# Exploring an antibody interface on a bacterial HEPN domain protein

The surface this antibody Fv covered on its target, a bacterial HEPN domain-containing protein, consisted of two helical stretches and an adjoining loop. It mixed acidic and basic side chains with several tyrosines.

Target sequence: MEDKYYSELVLIRMERAAELLKDAEELLINGSYKSANNRAYYAIEKAINALLIDKHIETKTHNGALKMFNVEYVRVENAYFTDEDYRLIAKAEQIRSVSDYDDFYVASKEETKKQVENAQYLIDKIKAYFHYEKN

Starting antibody: VH: EVQLVQSGAEVKKPGESLKISCKGSGYDFPYHYIGWVRQMPGKGLEWMGIIFPVASIKRYSPSFQGQVTISADKSITTAYLQWSSLKASDTAMYYCARASGLSYTRFDHWGQGTLVTVSS VL: DIVMTQTPLSSPVTLGQPASISCRSSQSLLDILGFTYLYWLQQRPGQPPRLLIYEVSNRASGVPDRFSGSGAGTDFTLKISRVEAEDVGVYYCMQGSEFPPTFGGGTKVEIK

Here is the predicted structure of the unmutated complex.
């Protein structure tokens, strides 16, 4: 019963991640680069939250979620996720933060495209985790 | 005893298709990234892309996106590099390499290479 | 993309003498966790590349201790303390800190 609740919540978070990623792709195409960076990060965040929900882990902040992902999914024996995966998440959060709060930051098409592509990669890898590691 | 064995040399004409292979053995193939590296005659190394076979997750260098297709068949522990229409500029040696389980950029084992020659 | 620049292009060395190869990146390779994903590869004539050094200074399995790596930020060095005949080949640096990974142009080591 309780495991069914968490499994359903995982699915809801992963669906939300896919929606946000689609939004990021559309914003990139329309030249709204700061907004695309925002959506790309939040797509990743929802997918990371799904991983943490699967272990019944609650976090209060973006940095807290990132730290718990590193501890629970990267810094473990025979880890499915790599140091590069962690760095992509951390980079996306940094770019989201400067896109949201730094008036002098200029988002480029090329860097924004990289962030959207990174988000797609991470979300696909997290989806695959739930198909292979949970099955 | 990790081994990567690539398919043999190819001689092709411009416009032809080609699929070359890289068979891995001695390790848990689906859970290690396989990368492809190009070396044009007399030139340096170029990172082309990678695949994570268990999930068919692939990433390409921007220079190669849309130019080649990377794929894998887990059931026969084989990765592939494929062109739909070869150009003379595709003449090169192509290497596959296995990444360590810790990183997809630490290529700790390499195939012997496949020489592809594209000429009229 | 990060541009990796190697110097020298060619390094003729007397057998038994040291060799030093420089690699410079167009931006810092230091990541948010304090790691630097800088690799050195060796390609002997007619052979595939071989991993020598990972994460700046760690020797890969089976690599002799005459090979050492150092550096930080944007500047990195591979040293061979005493060059042997088997060390002839081309040496490449590669960065894995930013996607896509990129290689340096290579440095040819040869015996005078």
């Amino acid at each position: 019963m309780e495991d069914k609740y968490y499994s359903e919540l995982v699915l809801i978070r992963m669906e939300r991640a896919a929606e946000l990623l689609k939004d990021a792709e559309e914003l990139l195409i329309n030249g709204s680069y700061k907004s695309a960076n925002n959506r790309a990060y939040y797509a990743i965040e929802k997918a990371i939250n799904a991983l943490l929900i699967d272990k019944h882990i609650e976090t209060k902040t973006h940095n807290g979620a990132l730290k718990m992902f590193n501890v629970e999914y990267v810094r473990v024996e025979n880890a499915y996720f790599t140091d590069e995966d962690y760095r992509l998440i951390a980079k996306a959060e940094q770019i989201r933060s400067v896109s949201d709060y730094d008036d002098f930051y200029v988002a480029s098409k090329e860097e924004t495209k990289k962030q959207v592509e990174n988000a797609q990669y991470l979300i696909d890898k997290i989806k695959a985790y739930f198909h292979y590691e949970k099955n | 005893e990790v081994q990567l064995v690539q398919s043999g040399a190819e001689v092709k004409k411009p416009g032809e298709s080609l699929k070359i292979s890289c068979k891995g053995s001695g390790y848990d193939f689906p859970y290690h990234y396989i990368g492809w590296v190009r070396q044009m005659p007399g030139k340096g190394l170029e990172w082309m892309g990678i695949i994570f076979p268990v999930a068919s997750i692939k990433r390409y260098s921007p220079s190669f996106q849309g130019q080649v297709t990377i794929s894998a068949d887990k059931s026969i522990t084989t990765a592939y590099l494929q062109w739909s229409s070869l150009k003379a500029s595709d003449t090169a040696m192509y290497y596959c390499a296995r990444a360590s389980g810790l990183s997809y950029t630490r290529f700790d084992h390499w195939g012997q290479g496949t020489l592809v020659t594209v000429s009229s | 993309d990060i541009v990796m620049t190697q110097t020298p292009l060619s390094s003729p060395v007397t057998l038994g003498q040291p060799a030093s190869i420089s690699c410079r990146s167009s931006q810092s390779l230091l990541d948010i966790l304090g790691f630097t994903y800088l690799y050195w590869l060796q390609q002997r004539p007619g052979q595939p590349p071989r991993l020598l050094i990972y994460e700046v200074s760690n020797r890969a399995s089976g690599v002799p201790d005459r090979f050492s790596g150092s550096g930080a930020g944007t500047d990195f060095t591979l040293k061979i303390s005493r060059v042997e005949a088997e060390d002839v080949g081309v040496y490449y640096c590669m960065q894995g800190s930013e996607f896509p990974p990129t290689f340096g142009g290579g440095t040819k080591v040869e015996i005078k």

All structures and binding outcomes here came from computation, and none was measured. The prefixes H: and L: mark the antibody's heavy and light chains, while target residues have no prefix. Numbering runs sequentially along each chain. Each candidate was built on, and compared with, the best design so far, called the reference.

## 1. H:R59->D

In CDR-H2, H:R59 hydrogen-bonded to N118 and lay against Y121. The predicted outcome of substituting aspartate was a greatly destabilized complex.

No reliable pose emerged for this candidate. A short, acidic side chain probably could neither reach N118 nor cover the tyrosine ring as arginine had.

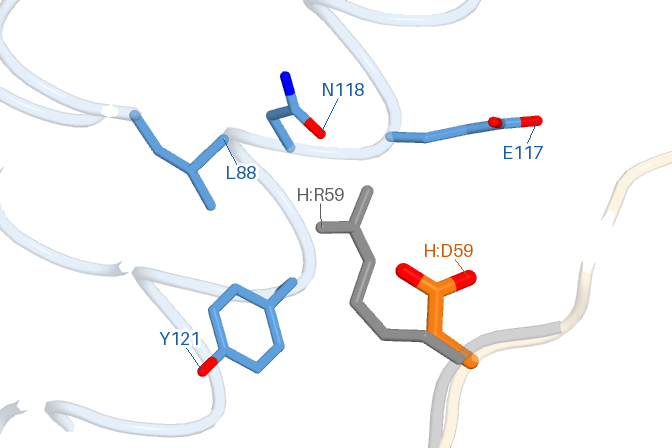
H:R59->D laid onto the reference pose, with the old side chain gray, the new one orange, and target residues L88, E117, N118 and Y121 blue. In every panel, a dashed line is a polar contact in that particular model; the text counts only contacts that most of the models share.

## 2. H:Y104->N

H:Y104, in CDR-H3, rested against E84 and hydrogen-bonded to it through its own backbone. With asparagine there, predicted affinity fell far below that of the reference.

The antibody could not be placed with confidence. Asparagine can make the same backbone bond in principle, so the loss suggested that the ring mattered, perhaps by filling space and holding the loop in position.

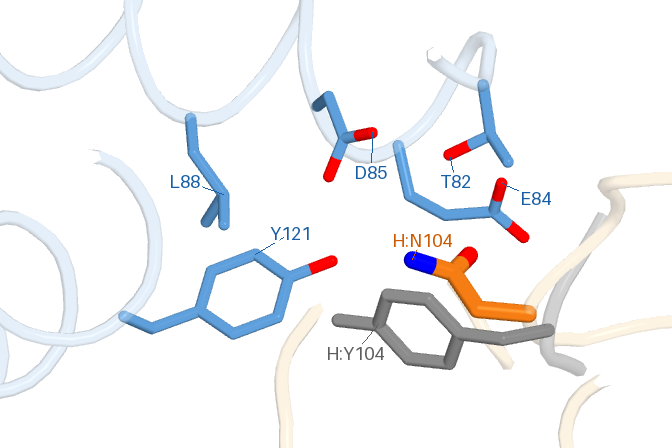
H:Y104->N laid onto the reference pose, with target residues T82, E84, D85, L88 and Y121.

## 3. L:E98->N

L:E98 formed a salt bridge from CDR-L3 to K91. Once it became asparagine, the modelled interaction with the target was severely undermined.

The resulting pose was too uncertain to interpret. Asparagine is both neutral and shorter than glutamate, so it likely lacked the charge and the reach to engage the lysine.

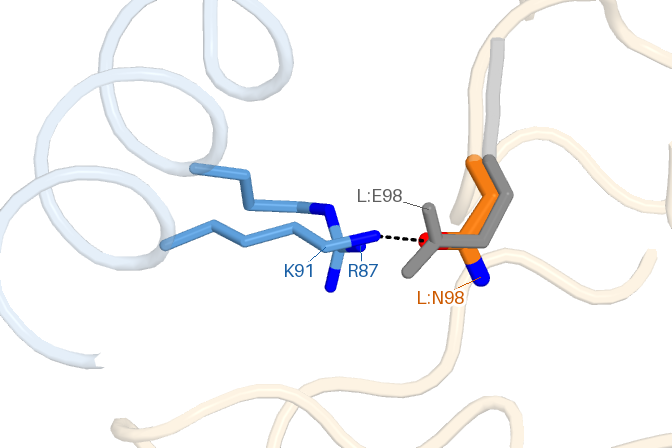
L:E98->N with target residues R87 and K91.

## 4. H:Y31->E

In CDR-H1, H:Y31 only grazed E133. Substituting glutamate, it seemed, left predicted affinity lower, and the starting design remained the reference.

Again there was no dependable pose. One plausible cause was repulsion between the new carboxylate and E133, though losing the aromatic ring may also have contributed.

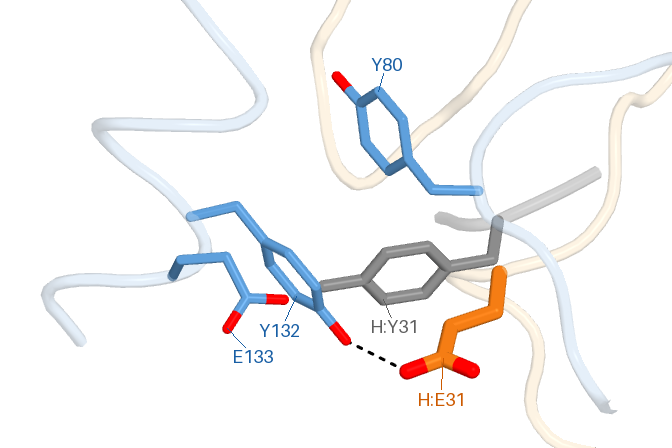
H:Y31->E with target residues Y80, Y132 and E133.

## 5. H:L102->K

H:L102, in CDR-H3, made only glancing contact with T82, D83 and E84. The computed outcome of substituting lysine was a much more stable complex, and this candidate became the reference.

H:K102 hydrogen-bonded to the backbone of V76, and its own backbone bonded to that of D83. Elsewhere, L:L33 gained packing against R87 and A90. Leucine had probably been a poor match for these polar surroundings, which seemed to suit a flexible side chain with a polar tip.

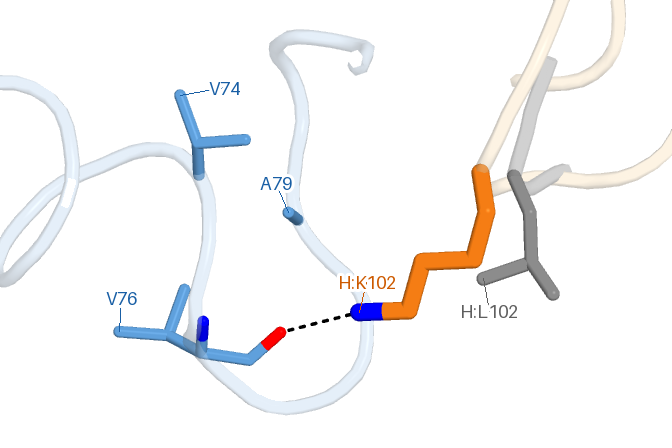
H:L102->K with target residues V74, V76 and A79.

## 6. L:E98->Q

This substitution put glutamine in place of L:E98, the salt-bridge partner of K91. Predicted affinity was diminished relative to the reference, so glutamate stayed.

L:Q98 merely brushed K91. Glutamine has nearly the shape of glutamate without the charge, making it a cleaner comparison than asparagine. Both neutral amides lost ground, which pointed to the negative charge as the useful feature.

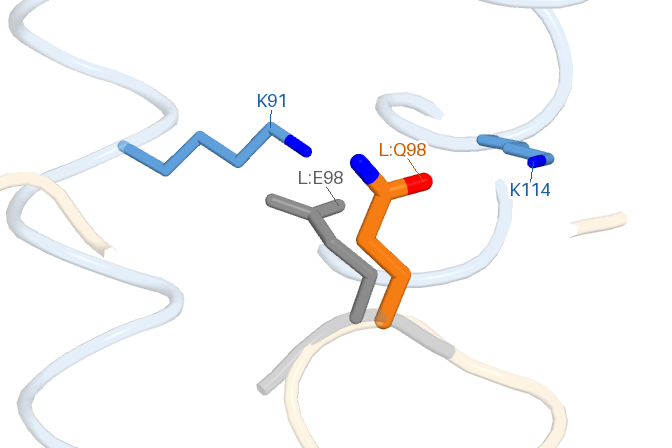
L:E98->Q with target residues K91 and K114.

## 7. L:F99->E

Next along CDR-L3, L:F99 scarcely reached K114. Once glutamate replaced it, the predicted interaction was strengthened, and the substitution was carried forward.

L:E99 likewise made only marginal contact with K114. Packing appeared between L:I32 and R87, L:L33 and D83, and L:F35 and R75, while H:T105 lost its hydrogen bonds to E84 and L:I32 left A90. These mixed shifts offered no clear explanation. Longer-range attraction to the lysine may have helped.

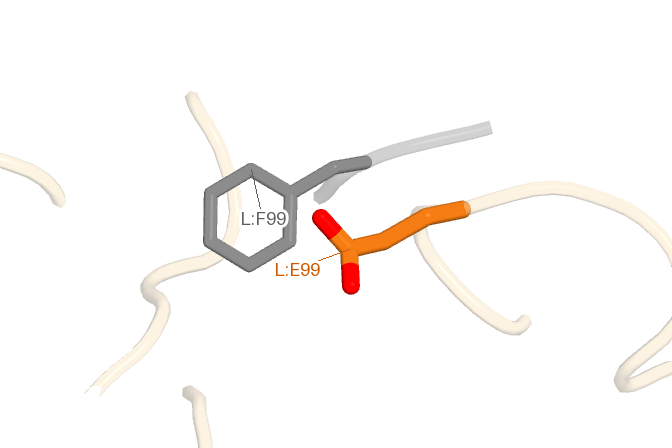
L:F99->E, with no target residue close enough to be drawn.

## 8. H:G101->R

H:G101, in CDR-H3, had no consistent contact with the target. Arginine appeared to leave predicted affinity higher, making this candidate the new reference.

H:R101 lay against N78 and hydrogen-bonded to the backbones of N78 and A79. H:Y33 and H:Y104 both gained packing with T82, and H:T105 recovered its backbone bond to E84. Loops often leave carbonyl oxygens exposed, and arginine's length and hydrogen-bond donors likely let it use a patch that glycine could not reach.

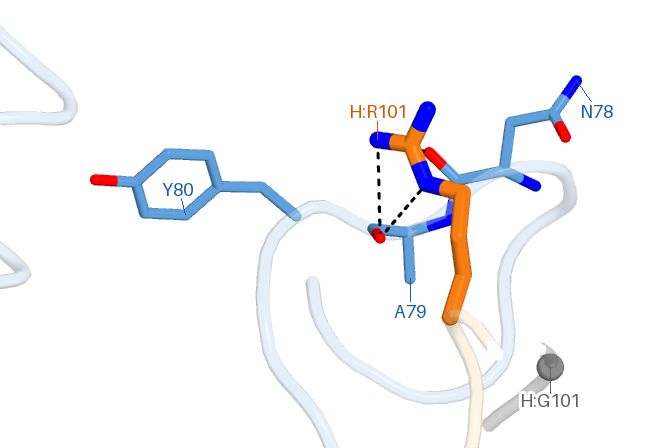
H:G101->R with target residues N78, A79 and Y80.

## 9. H:F52->W

In CDR-H2, H:F52 nestled against Y80 and K125. The predicted outcome of substituting tryptophan was a complex of essentially unchanged stability, so the reference stood.

H:W52 kept both contacts and also reached A128. There was apparently room for a larger ring, but phenylalanine may already have supplied most of the useful packing.

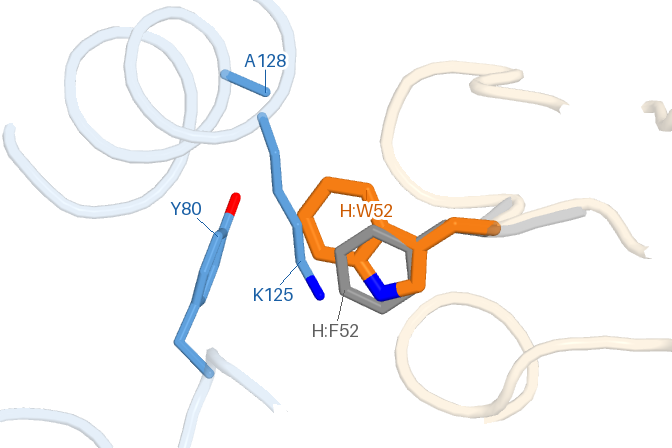
H:F52->W with target residues Y80, K125 and A128.

## 10. H:K102->R

In the current reference, H:K102 shared a backbone-to-backbone hydrogen bond with D83 and sat near the similarly charged R75. With arginine, predicted affinity was retained at about the same level, and lysine stayed.

H:R102 kept that bond, added one to the backbone of V74, and pressed against R75 and D83. Its positive charge still lay close to R75, which may have limited the value of those extra contacts.

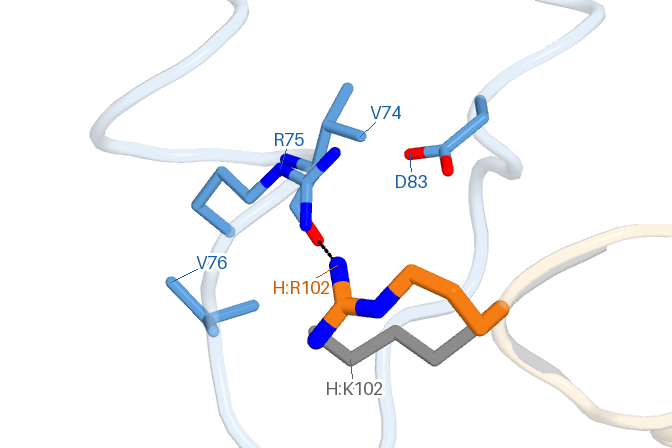
H:K102->R with target residues V74, R75, V76 and D83.

## 11. L:L33->G

L:L33, in CDR-L1, leaned on Y86 and R87. Once its side chain was removed, the modelled interaction was preserved much as in the reference, which was kept.

L:G33 only skimmed Y86, and neighbouring L:I32 lost its contact with R87. The leucine's packing apparently contributed little, or glycine's flexibility compensated for its loss.

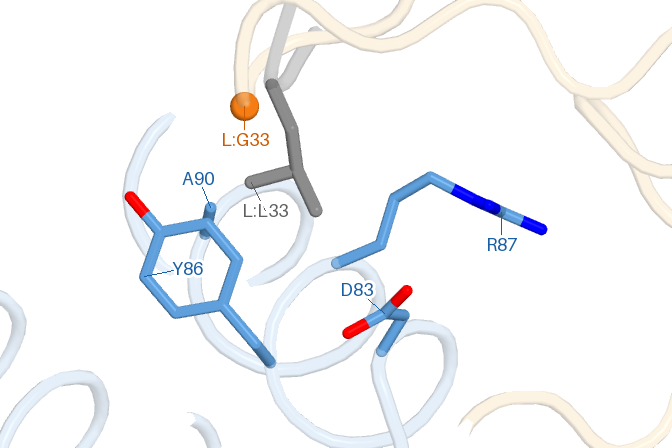
L:L33->G with target residues D83, Y86, R87 and A90.

## 12. H:A55->G

In CDR-H2, H:A55 lay just within reach of A128 and Y132. Glycine seemed to leave predicted affinity about where it was, and was not adopted.

H:G55 made the same faint contacts, suggesting that alanine's methyl group had done little work at this edge of the interface.

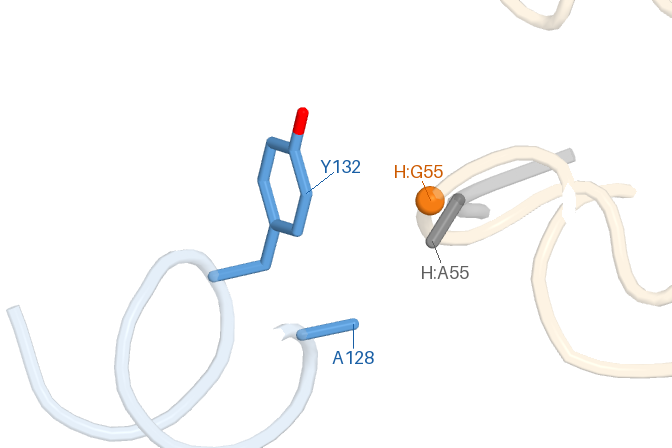
H:A55->G with target residues A128 and Y132.

## 13. H:K102->Q

Here glutamine replaced H:K102, which sat near R75 and bonded to the backbone of D83. The computed outcome was a complex about as stable as before, and the reference did not change.

H:Q102 preserved the backbone bond without placing a positive charge beside R75. Lysine, arginine and glutamine all fared alike, so the earlier gain over leucine probably reflected polarity and a well-placed backbone more than charge.

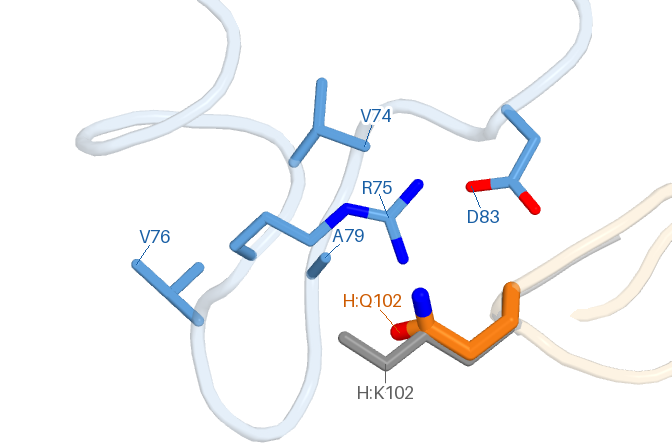
H:K102->Q with target residues V74, R75, V76, A79 and D83.

## 14. H:V54->D

H:V54, in CDR-H2, sat against Y132. With aspartate, expected affinity stayed roughly level with the reference, so valine was kept.

H:D54 instead touched Y80 and hydrogen-bonded to it. Meanwhile, H:Y31 gave up the packing and hydrogen bond it had by then formed with E133, and settled against Y132. The exchanged contacts may have been of similar worth.

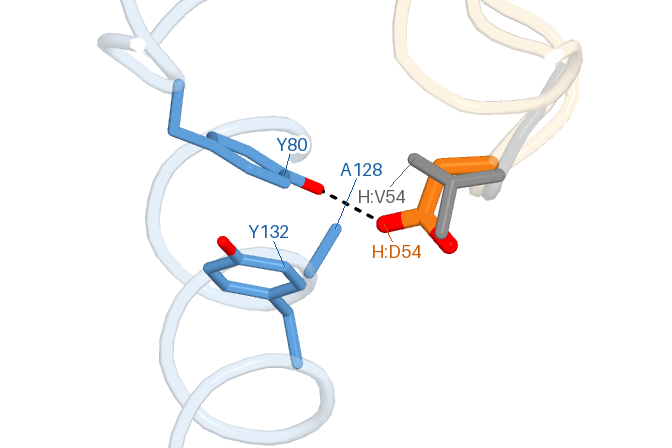
H:V54->D with target residues Y80, A128 and Y132.

## 15. L:Y37->I

In CDR-L1, L:Y37 lay against D83 and hydrogen-bonded to it. Once isoleucine was introduced, the predicted interaction was about as strong as before, and the reference stood.

L:I37 contacted R87 instead. That arginine lost its packing with L:I32 and its hydrogen bonds to the backbones of L:G96 and L:S97. The contacts alone did not explain why these losses cost so little.

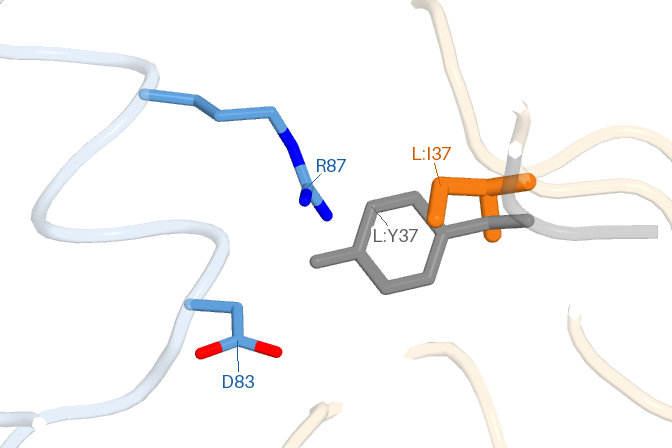
L:Y37->I with target residues D83 and R87.

## The resulting design

The best design was candidate 8, which combined H:L102->K, L:F99->E and H:G101->R. It had a confidently modelled interface and was predicted to bind far better than the starting antibody.

Final antibody: VH: EVQLVQSGAEVKKPGESLKISCKGSGYDFPYHYIGWVRQMPGKGLEWMGIIFPVASIKRYSPSFQGQVTISADKSITTAYLQWSSLKASDTAMYYCARASRKSYTRFDHWGQGTLVTVSS VL: DIVMTQTPLSSPVTLGQPASISCRSSQSLLDILGFTYLYWLQQRPGQPPRLLIYEVSNRASGVPDRFSGSGAGTDFTLKISRVEAEDVGVYYCMQGSEEPPTFGGGTKVEIK

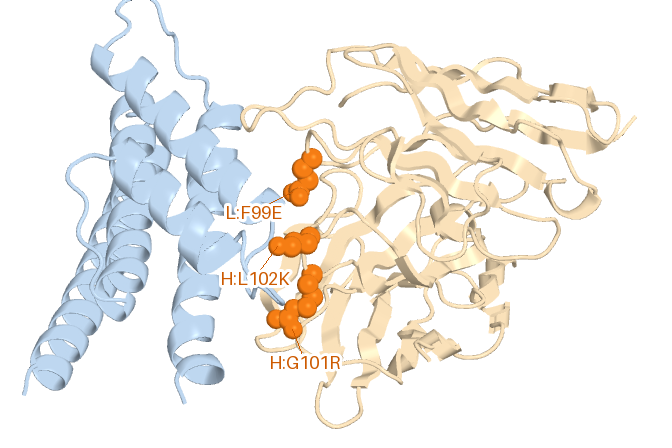
The whole final complex, with the target pale blue, the antibody pale orange, and the side chains that differ from the start as orange spheres.

## What this target wants from a binder

The predictions favored a CDR-H3 that engaged both E84 and the target's backbone. H:S103, H:Y104 and H:T105 hydrogen-bonded to E84, with tyrosine strongly preferred over asparagine at H:104. Arginine at H:101 reached the loop at N78 and A79, while H:102 favored a long polar side chain, charged or not.

Around Y121 and K125, the models placed H:Y33, an aromatic ring at H:52, H:I57 and H:R59, although H:Y33 and H:I57 were never varied. In CDR-L3 they favored glutamate at both L:98 and L:99, even though neither formed a salt bridge in the final model.

The predictions argued against aspartate at H:59, glutamate at H:31, leucine at H:102, asparagine at H:104 and neutral amides at L:98. They tolerated the individual substitutions at H:52, H:54, H:55, L:33 and L:37, where gaining or losing contacts was a poor guide to predicted affinity.